Side-chain recognition between a minibinder and a DUF192 domain protein

The target, a DUF192 domain-containing protein from Alphaproteobacteria: MKYILPAILLLITTPSFAEPLQFETQAGKTISFDVEVARTDEEKKKGLMGRDSLKPQTGMLFIFDPPTKPVFWMKDAKIRLDMIYIGVDGTVTGIHENAIPFDQTQIFPPDVKTKAVVEITGGDAKKLGISKGDKVIHTIFKKEVK

The starting binder, 70 residues long: MRNLKAEQVPSSPGTDAFLVEDENGNEYFGVLFEETKEFAVYDSKGNKLDKADIPELFEDIKKLVLSKLQ

Predicted starting complex, target first:
Amino acid sequence: MKYILPAILLLITTPSFAEPLQFETQAGKTISFDVEVARTDEEKKKGLMGRDSLKPQTGMLFIFDPPTKPVFWMKDAKIRLDMIYIGVDGTVTGIHENAIPFDQTQIFPPDVKTKAVVEITGGDAKKLGISKGDKVIHTIFKKEVK
Amino acid sequence: MRNLKAEQVPSSPGTDAFLVEDENGNEYFGVLFEETKEFAVYDSKGNKLDKADIPELFEDIKKLVLSKLQ
Repeated sequence: MKYILPAILLLITTPSFAEPLQFETQAGKTISFDVEVARTDEEKKKGLMGRDSLKPQTGMLFIFDPPTKPVFWMKDAKIRLDMIYIGVDGTVTGIHENAIPFDQTQIFPPDVKTKAVVEITGGDAKKLGISKGDKVIHTIFKKEVK
Repeated sequence: MRNLKAEQVPSSPGTDAFLVEDENGNEYFGVLFEETKEFAVYDSKGNKLDKADIPELFEDIKKLVLSKLQ
């Protein structure tokens, strides 16, 4: 009688992997980030919850398909964040700077549809010169040719 | 106002948020806070609208949102 080793249930955790994302400022500067991507509802609800810090020039890209008007708070967030709102054309439509950890105030998007949000360390948008009107370079922002 | 439309929008854990549109294209947010069961209404710019100022609109939005959560 031959023993068959019990099948080890391999718990496959998908590692967080980072993707390149760039800001092209209106002044012509290129600012590079490595972003984790949140696509599913579960990933977006988790977000950066439980994080004690972000490495320099890293963040999280939240993708909304279709584009929408997401509503956030900081109740479960431990770190100060900048929230960079990005419209359907890949343009920064607004920035909520220095969102306060554990704050239960609702944070509303700009009054336009949001395709994506980039969350980075609070204060870094200002430090790096990222502002409304800047362009975002990432694979989700295809150029439409008519 | 009787012809309100609502769709749920992405929101942080602990909330259910809805974008609400009236027949004239005015937009509101309706937010249910899951822990306290409180309900709040905001205009399209995120300004909170006091129920005392808009009692009928507030209740219409709340009724619609709660019906969609069932």

The site lay mainly on two target loop segments, Thr68 to Asp76 and Gln106 to Asp111, with Lys45 contributed by a helix and Phe64 by a strand. The binder met it with several strands and their loops, and the backbone of its Pro10, Ser12 and Pro13 formed hydrogen bonds to target Val71 and Trp73. All structures and outcomes here were computed, and none was checked by experiment. Each round altered the baseline, the best design up to that point.

Round 1. T15M was predicted to leave the binder holding the target more tightly. Thr15, on the binder's second strand, had touched only target Trp73, whereas methionine also reached Val71, Phe72 and Gln106. A long, flexible, nonpolar chain apparently suited this largely hydrophobic patch. Binder Tyr42 and Ser44 also gained hydrogen bonds to target Gln106 and Asp111, respectively. This design became the baseline.

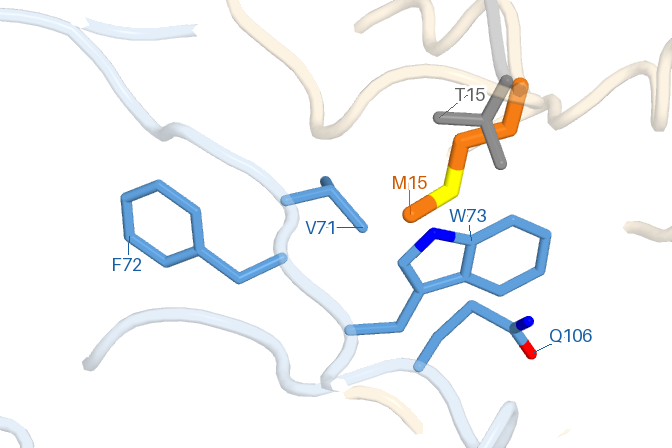
T15M beside target Val71, Phe72, Trp73 and Gln106, with the old side chain gray, the new one orange and target residues blue. Only one of the repeated predictions is pictured each time, with dashes for its possible hydrogen bonds; only those that persist from model to model count as bonds in the text.

Round 2. With S44N, predicted binding was essentially unaffected. Asparagine in this binder loop kept serine's hydrogen bond to target Asp111 and lay more closely against that residue. Either hydrogen-bond donor seemed to serve, and the baseline stood.

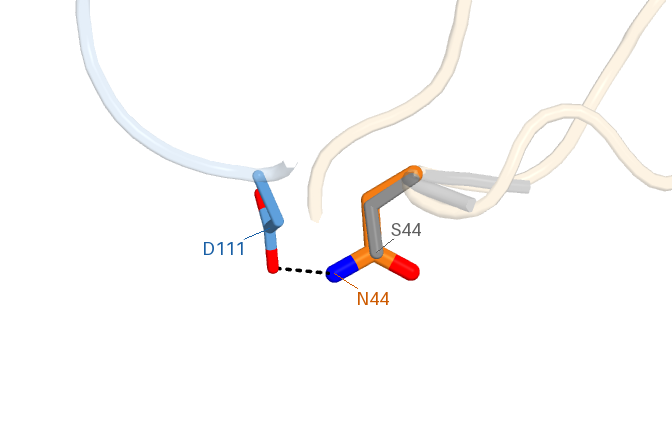
S44N beside target Asp111.

Round 3. L32Y and F33L together were a computed gain for binding. On the binder's third strand, position 32 had no lasting target contact before or after. Leu33 stayed against target Trp73 but gave up phenylalanine's contact with Gln106, while binder Val31 newly met target Phe108. The smaller residue may have let the strand settle, although neither replacement was tested alone. Both entered the baseline.

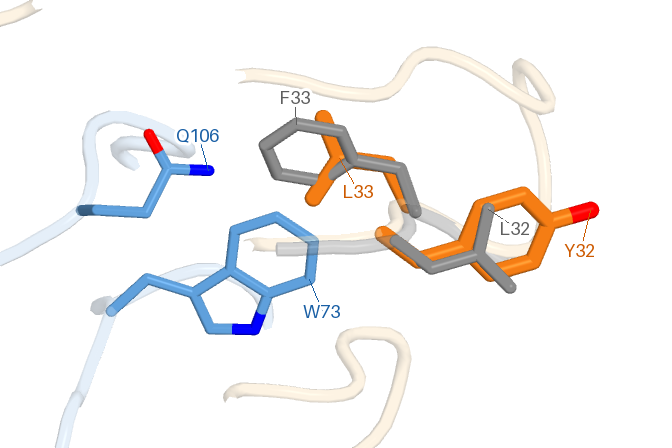
F33L and L32Y, with target Trp73 and Gln106.

Round 4. S12R with F29L was expected to weaken binding greatly, and no reliable complex emerged. Binder Ser12 had nestled against target Phe72 and Trp73, while Phe29, on the third strand, had spanned Lys69, Val71, Phe108 and Pro109. Arginine may have crowded the loop, or leucine covered too little surface. The pair was discarded.

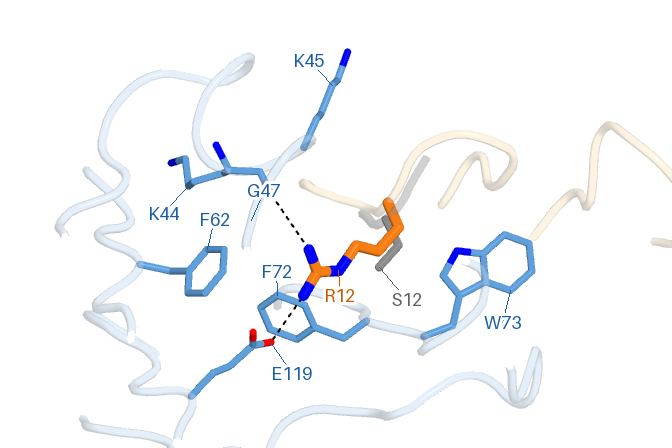
S12R among target Lys44, Lys45, Gly47, Phe62, Phe72, Trp73 and Glu119.

Round 5. As for S11T with L19V, modelled binding scarcely changed. Threonine in the binder loop only grazed target Lys45 and Val71, as serine had, and valine on the second strand preserved leucine's contact with target Lys69. These conservative replacements were not retained.

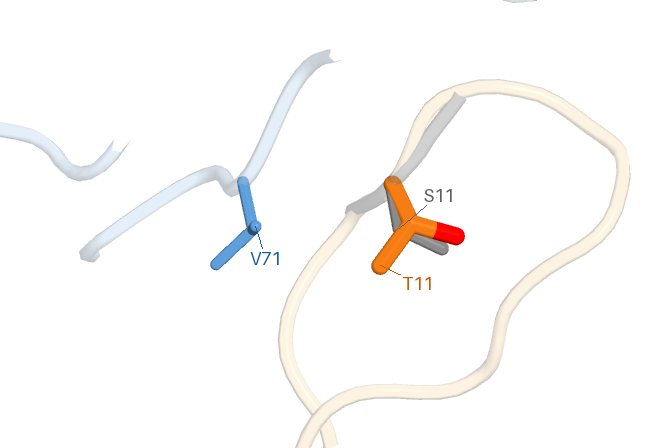
S11T beside target Val71.

Round 6. A17L with E35I was a large predicted loss, leaving the binder's placement uncertain. Ala17, on its second strand, had rested on target Val71, and Glu35, in a loop, had formed a salt bridge with target Lys75. Leucine may have been too bulky, but isoleucine also removed a charge, and their effects could not be separated. Neither was kept.

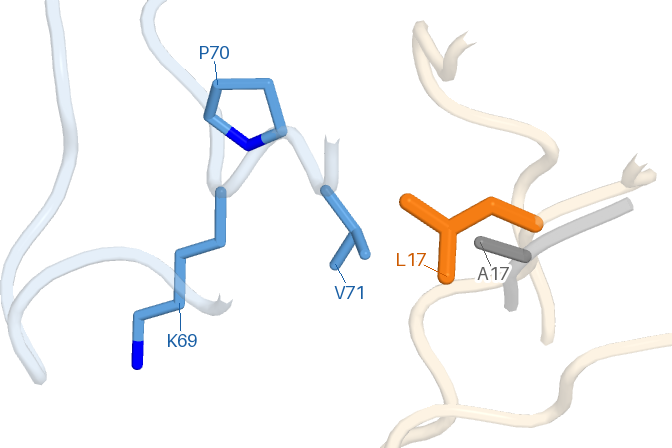
A17L near target Lys69, Pro70 and Val71.

Round 7. E34Q left the binder attached about as tightly in the model. Neither glutamate nor glutamine at this loop position engaged the target consistently, which probably explained why the charge mattered little. The baseline stood.

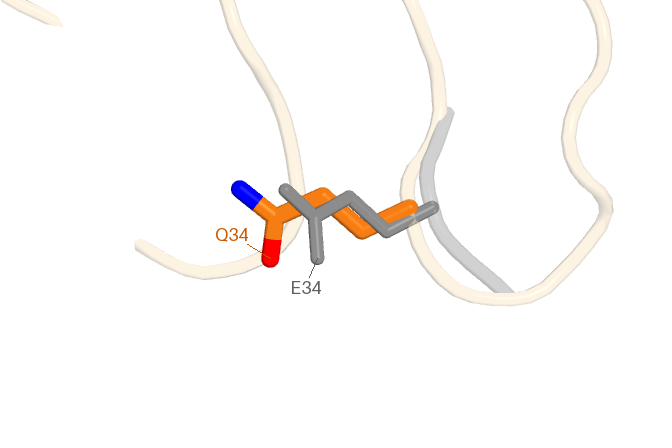
E34Q, with no target residue near enough to be drawn.

Round 8. In the case of E35K, predicted binding held roughly level. Reversing the charge abolished the binder's salt bridge to target Lys75, and the new lysine found no stable partner. The bridge evidently contributed little, as is common where water competes for charged groups. Glu35 remained.

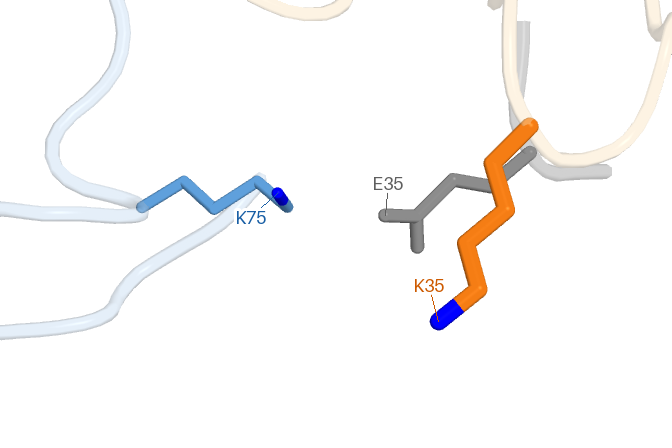
E35K near target Lys75.

Round 9. G14L with V31K amounted to a severe computed loss, with no dependable binding arrangement. Binder Gly14 had only brushed target Trp73, but glycine permits loop conformations that leucine resists. Lysine, meanwhile, put a charge where Val31 had met the ring of target Phe108. Either could have been responsible, and both were dropped.

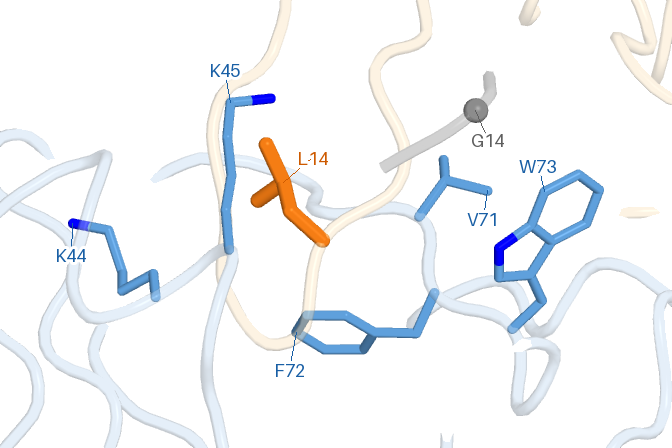
G14L, laid onto the earlier design's pose, with target Lys44, Lys45, Val71, Phe72 and Trp73.

Round 10. V9T was predicted to leave binding about as tight. Threonine, similar in shape to valine, kept this binder loop's contact with target Lys69 and added hydrogen bonds to Thr68 and the Lys69 backbone. These perhaps only repaid the cost of shedding water. Val9 stayed.

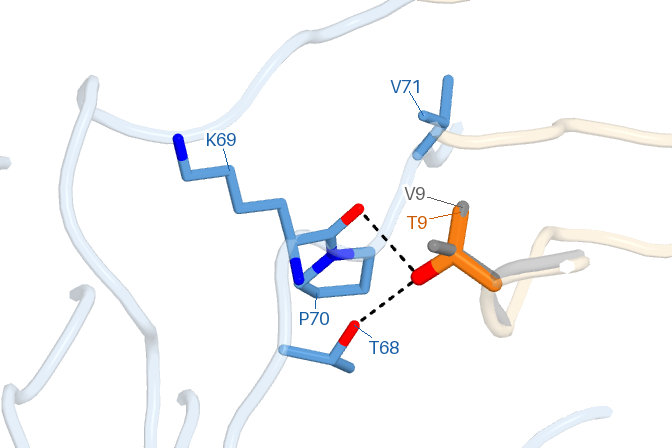
V9T beside target Thr68, Lys69, Pro70 and Val71.

Round 11. With E35Q, modelled binding was little affected. The binder's salt bridge to target Lys75 gave way to a glancing contact, supporting the inference from round 8 that this ion pair was dispensable. The baseline was unchanged.

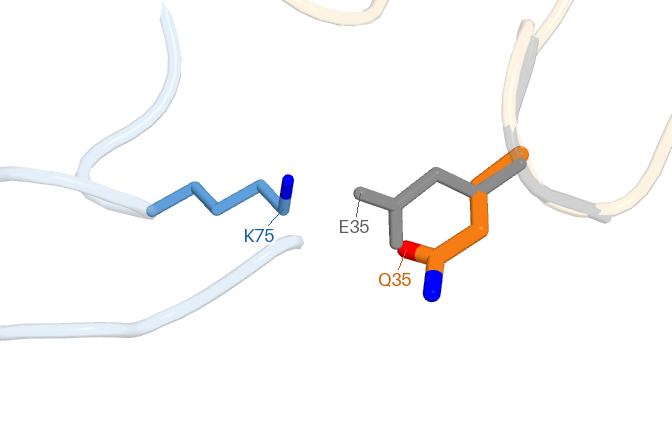
E35Q near target Lys75.

Round 12. P10K with E35K was a predicted loss for binding. Binder Lys10 kept proline's contacts with target Phe64 and Thr68 and its backbone hydrogen bond to Val71, and added a salt bridge to Asp41. Binder Ser11 drew closer to Val71, while position 35 again lost its bridge. Since E35K alone had been neutral, P10K was the likelier cause, perhaps through loss of proline's rigidity. The pair was set aside.

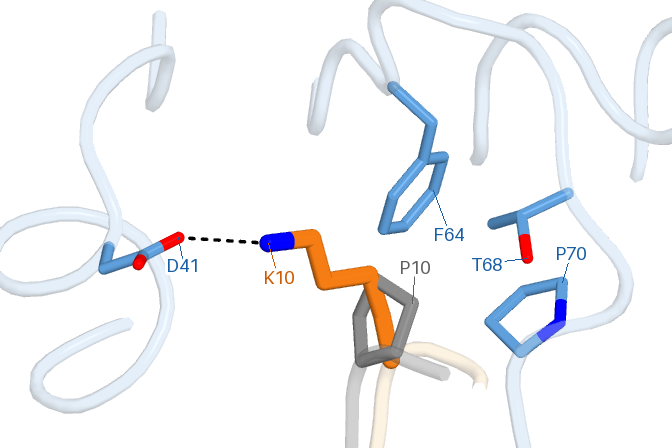
P10K with target Asp41, Phe64, Thr68 and Pro70.

Round 13. F29Y left the expected strength of binding much the same. The binder's tyrosine still lay against target Lys69, Val71 and Phe108, though no longer Pro109. The aromatic ring appeared to do the work, with nothing gained from the hydroxyl. Phe29 was retained.

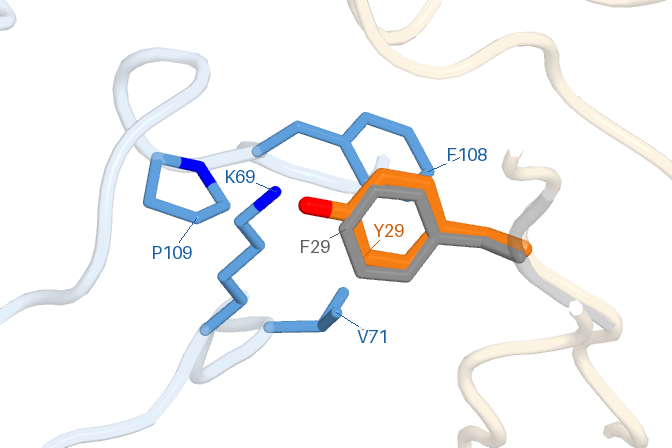
F29Y against target Lys69, Val71, Phe108 and Pro109.

Round 14. In the case of M15W, predicted binding suffered badly. Tryptophan touched target Trp73 and Gln106 but missed Val71 and Phe72. Binder Pro10 gained contact with target Pro70, but Leu33 parted from Trp73 and Glu35 from Lys75. The broad, rigid ring probably could not fit where methionine had, and it was not adopted.

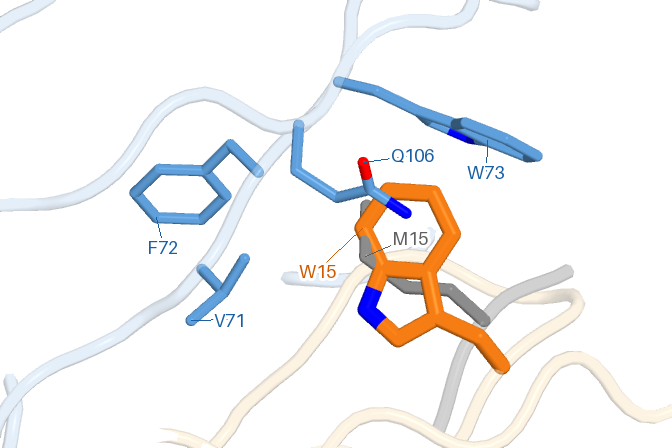
M15W with target Val71, Phe72, Trp73 and Gln106.

Round 15. F29M with L33W was a heavy loss for computed binding. Binder Met29 kept target Val71 and Phe108 but lost Lys69 and Pro109. Binder Trp33 reached Gln106 as well as Trp73, and Tyr42 also leaned on Gln106, yet Leu19 left target Lys69 and Val31 left Phe108. Losing one ring, adding a larger one, or both may have unseated the sheet. Neither replacement was kept.

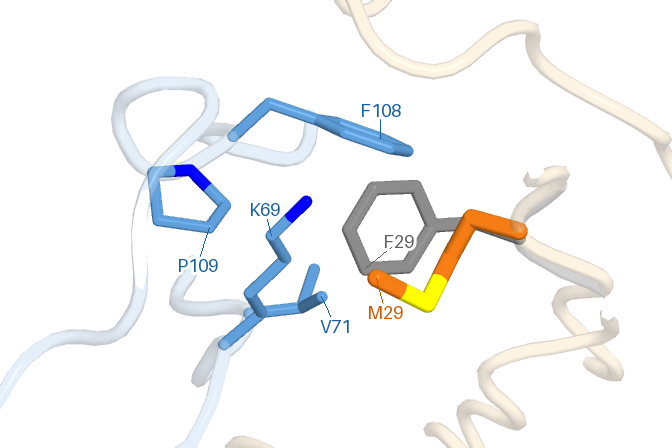
F29M with target Lys69, Val71, Phe108 and Pro109.

Round 16. A17M with S44H was predicted to loosen binding. Binder Met17 extended beyond target Val71 to Phe108, and His44 kept the hydrogen bond to target Asp111 while pressing closer. However, binder Phe29 lost Pro109 and Val31 lost Phe108. Methionine may have displaced its neighbors, consistent with round 6, though position 17 was never changed alone. The baseline stood.

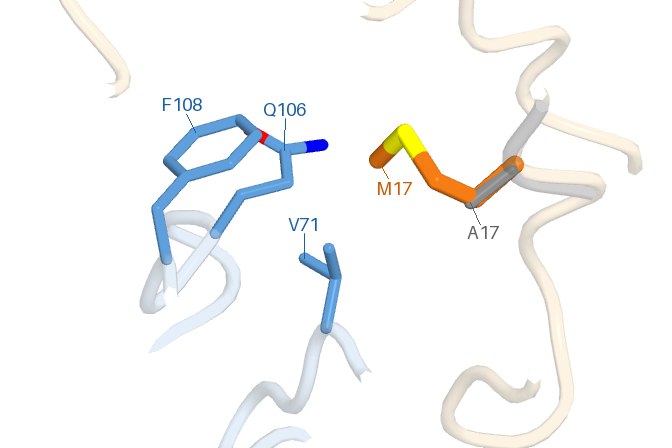
A17M near target Val71, Gln106 and Phe108.

Round 17. With M15R, modelled binding fell sharply. Arginine retained methionine's partners and added hydrogen bonds to target Gln106 and the backbone of Val71 and Phe72. Binder Leu33 lost Trp73, however, and Tyr42 exchanged its hydrogen bond to Gln106 for simple contact. Burying a charge in this largely nonpolar patch probably cost more than the new bonds returned. Met15 stayed.

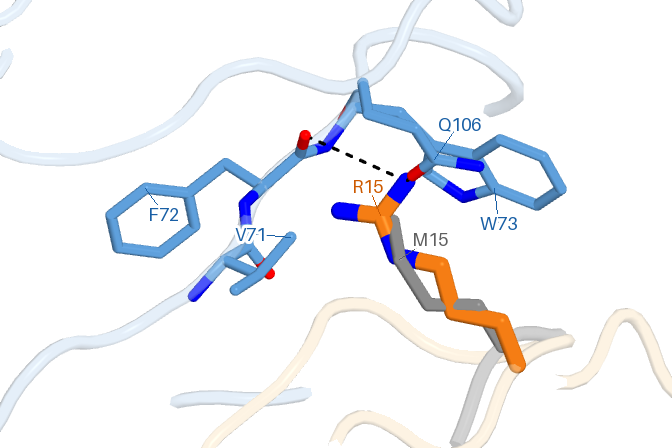
M15R with target Val71, Phe72, Trp73 and Gln106.

Round 18. V9Y was a major predicted loss, and the binder could not be placed with confidence. Valine and threonine had both fitted beside target Lys69, so the much larger ring may have found no room in this binder loop. It was discarded.

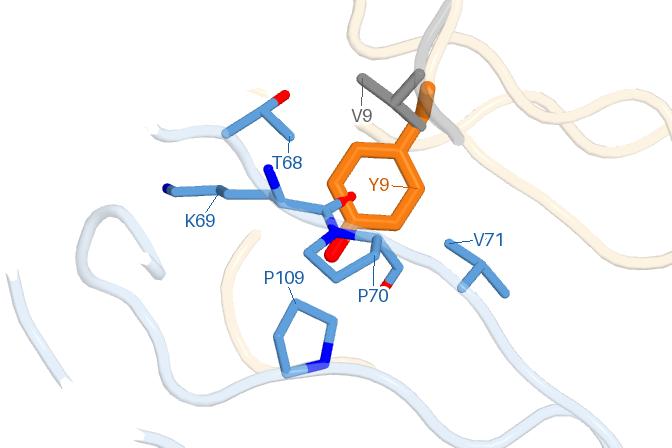
V9Y, laid onto the earlier design's pose, with target Thr68, Lys69, Pro70, Val71 and Pro109.

The best design overall came from round 3 and carried T15M, L32Y and F33L. Its interface was modelled with confidence, and its predicted binding was far better than that of the starting binder.

The final sequence: MRNLKAEQVPSSPGMDAFLVEDENGNEYFGVYLEETKEFAVYDSKGNKLDKADIPELFEDIKKLVLSKLQ

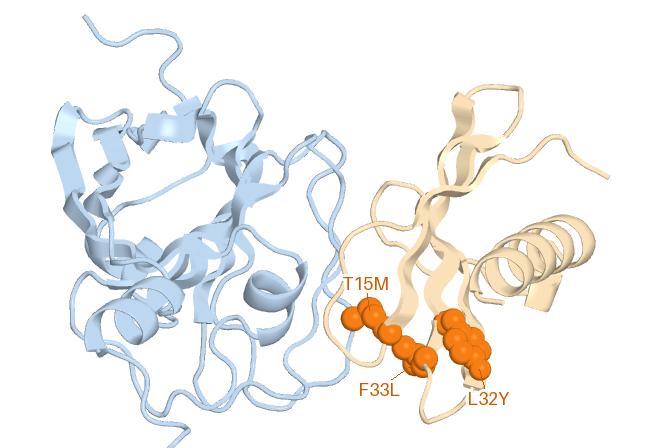
The final complex, with the target pale blue, the binder pale orange and side chains differing from the start as orange spheres.

The predictions favored a binder that hydrogen-bonded to the target backbone at Val71 and Trp73 through a loop containing Pro10, Ser12 and Pro13, and covered the adjoining nonpolar surface without crowding it. The clearest preference was at binder position 15, where flexible, uncharged methionine surpassed threonine and far surpassed tryptophan and arginine. Position 9 accepted compact valine or threonine, and position 29 either phenylalanine or tyrosine over target Val71 and Phe108. Paired replacements pointed less certainly to proline at 10, small residues at 12, 14 and 17, valine at 31, and leucine at 33 alongside Tyr32.

At the rim, binder Glu27 paired with target Lys69 and Tyr42 bonded to Gln106, though neither was varied. Serine or asparagine at 44 suited target Asp111, and the charges at binder 34 and 35 mattered little. The predictions argued against bulky rings at 9 and 15, against positive charge at 15, and against extra contacts gained at the expense of neighboring nonpolar ones.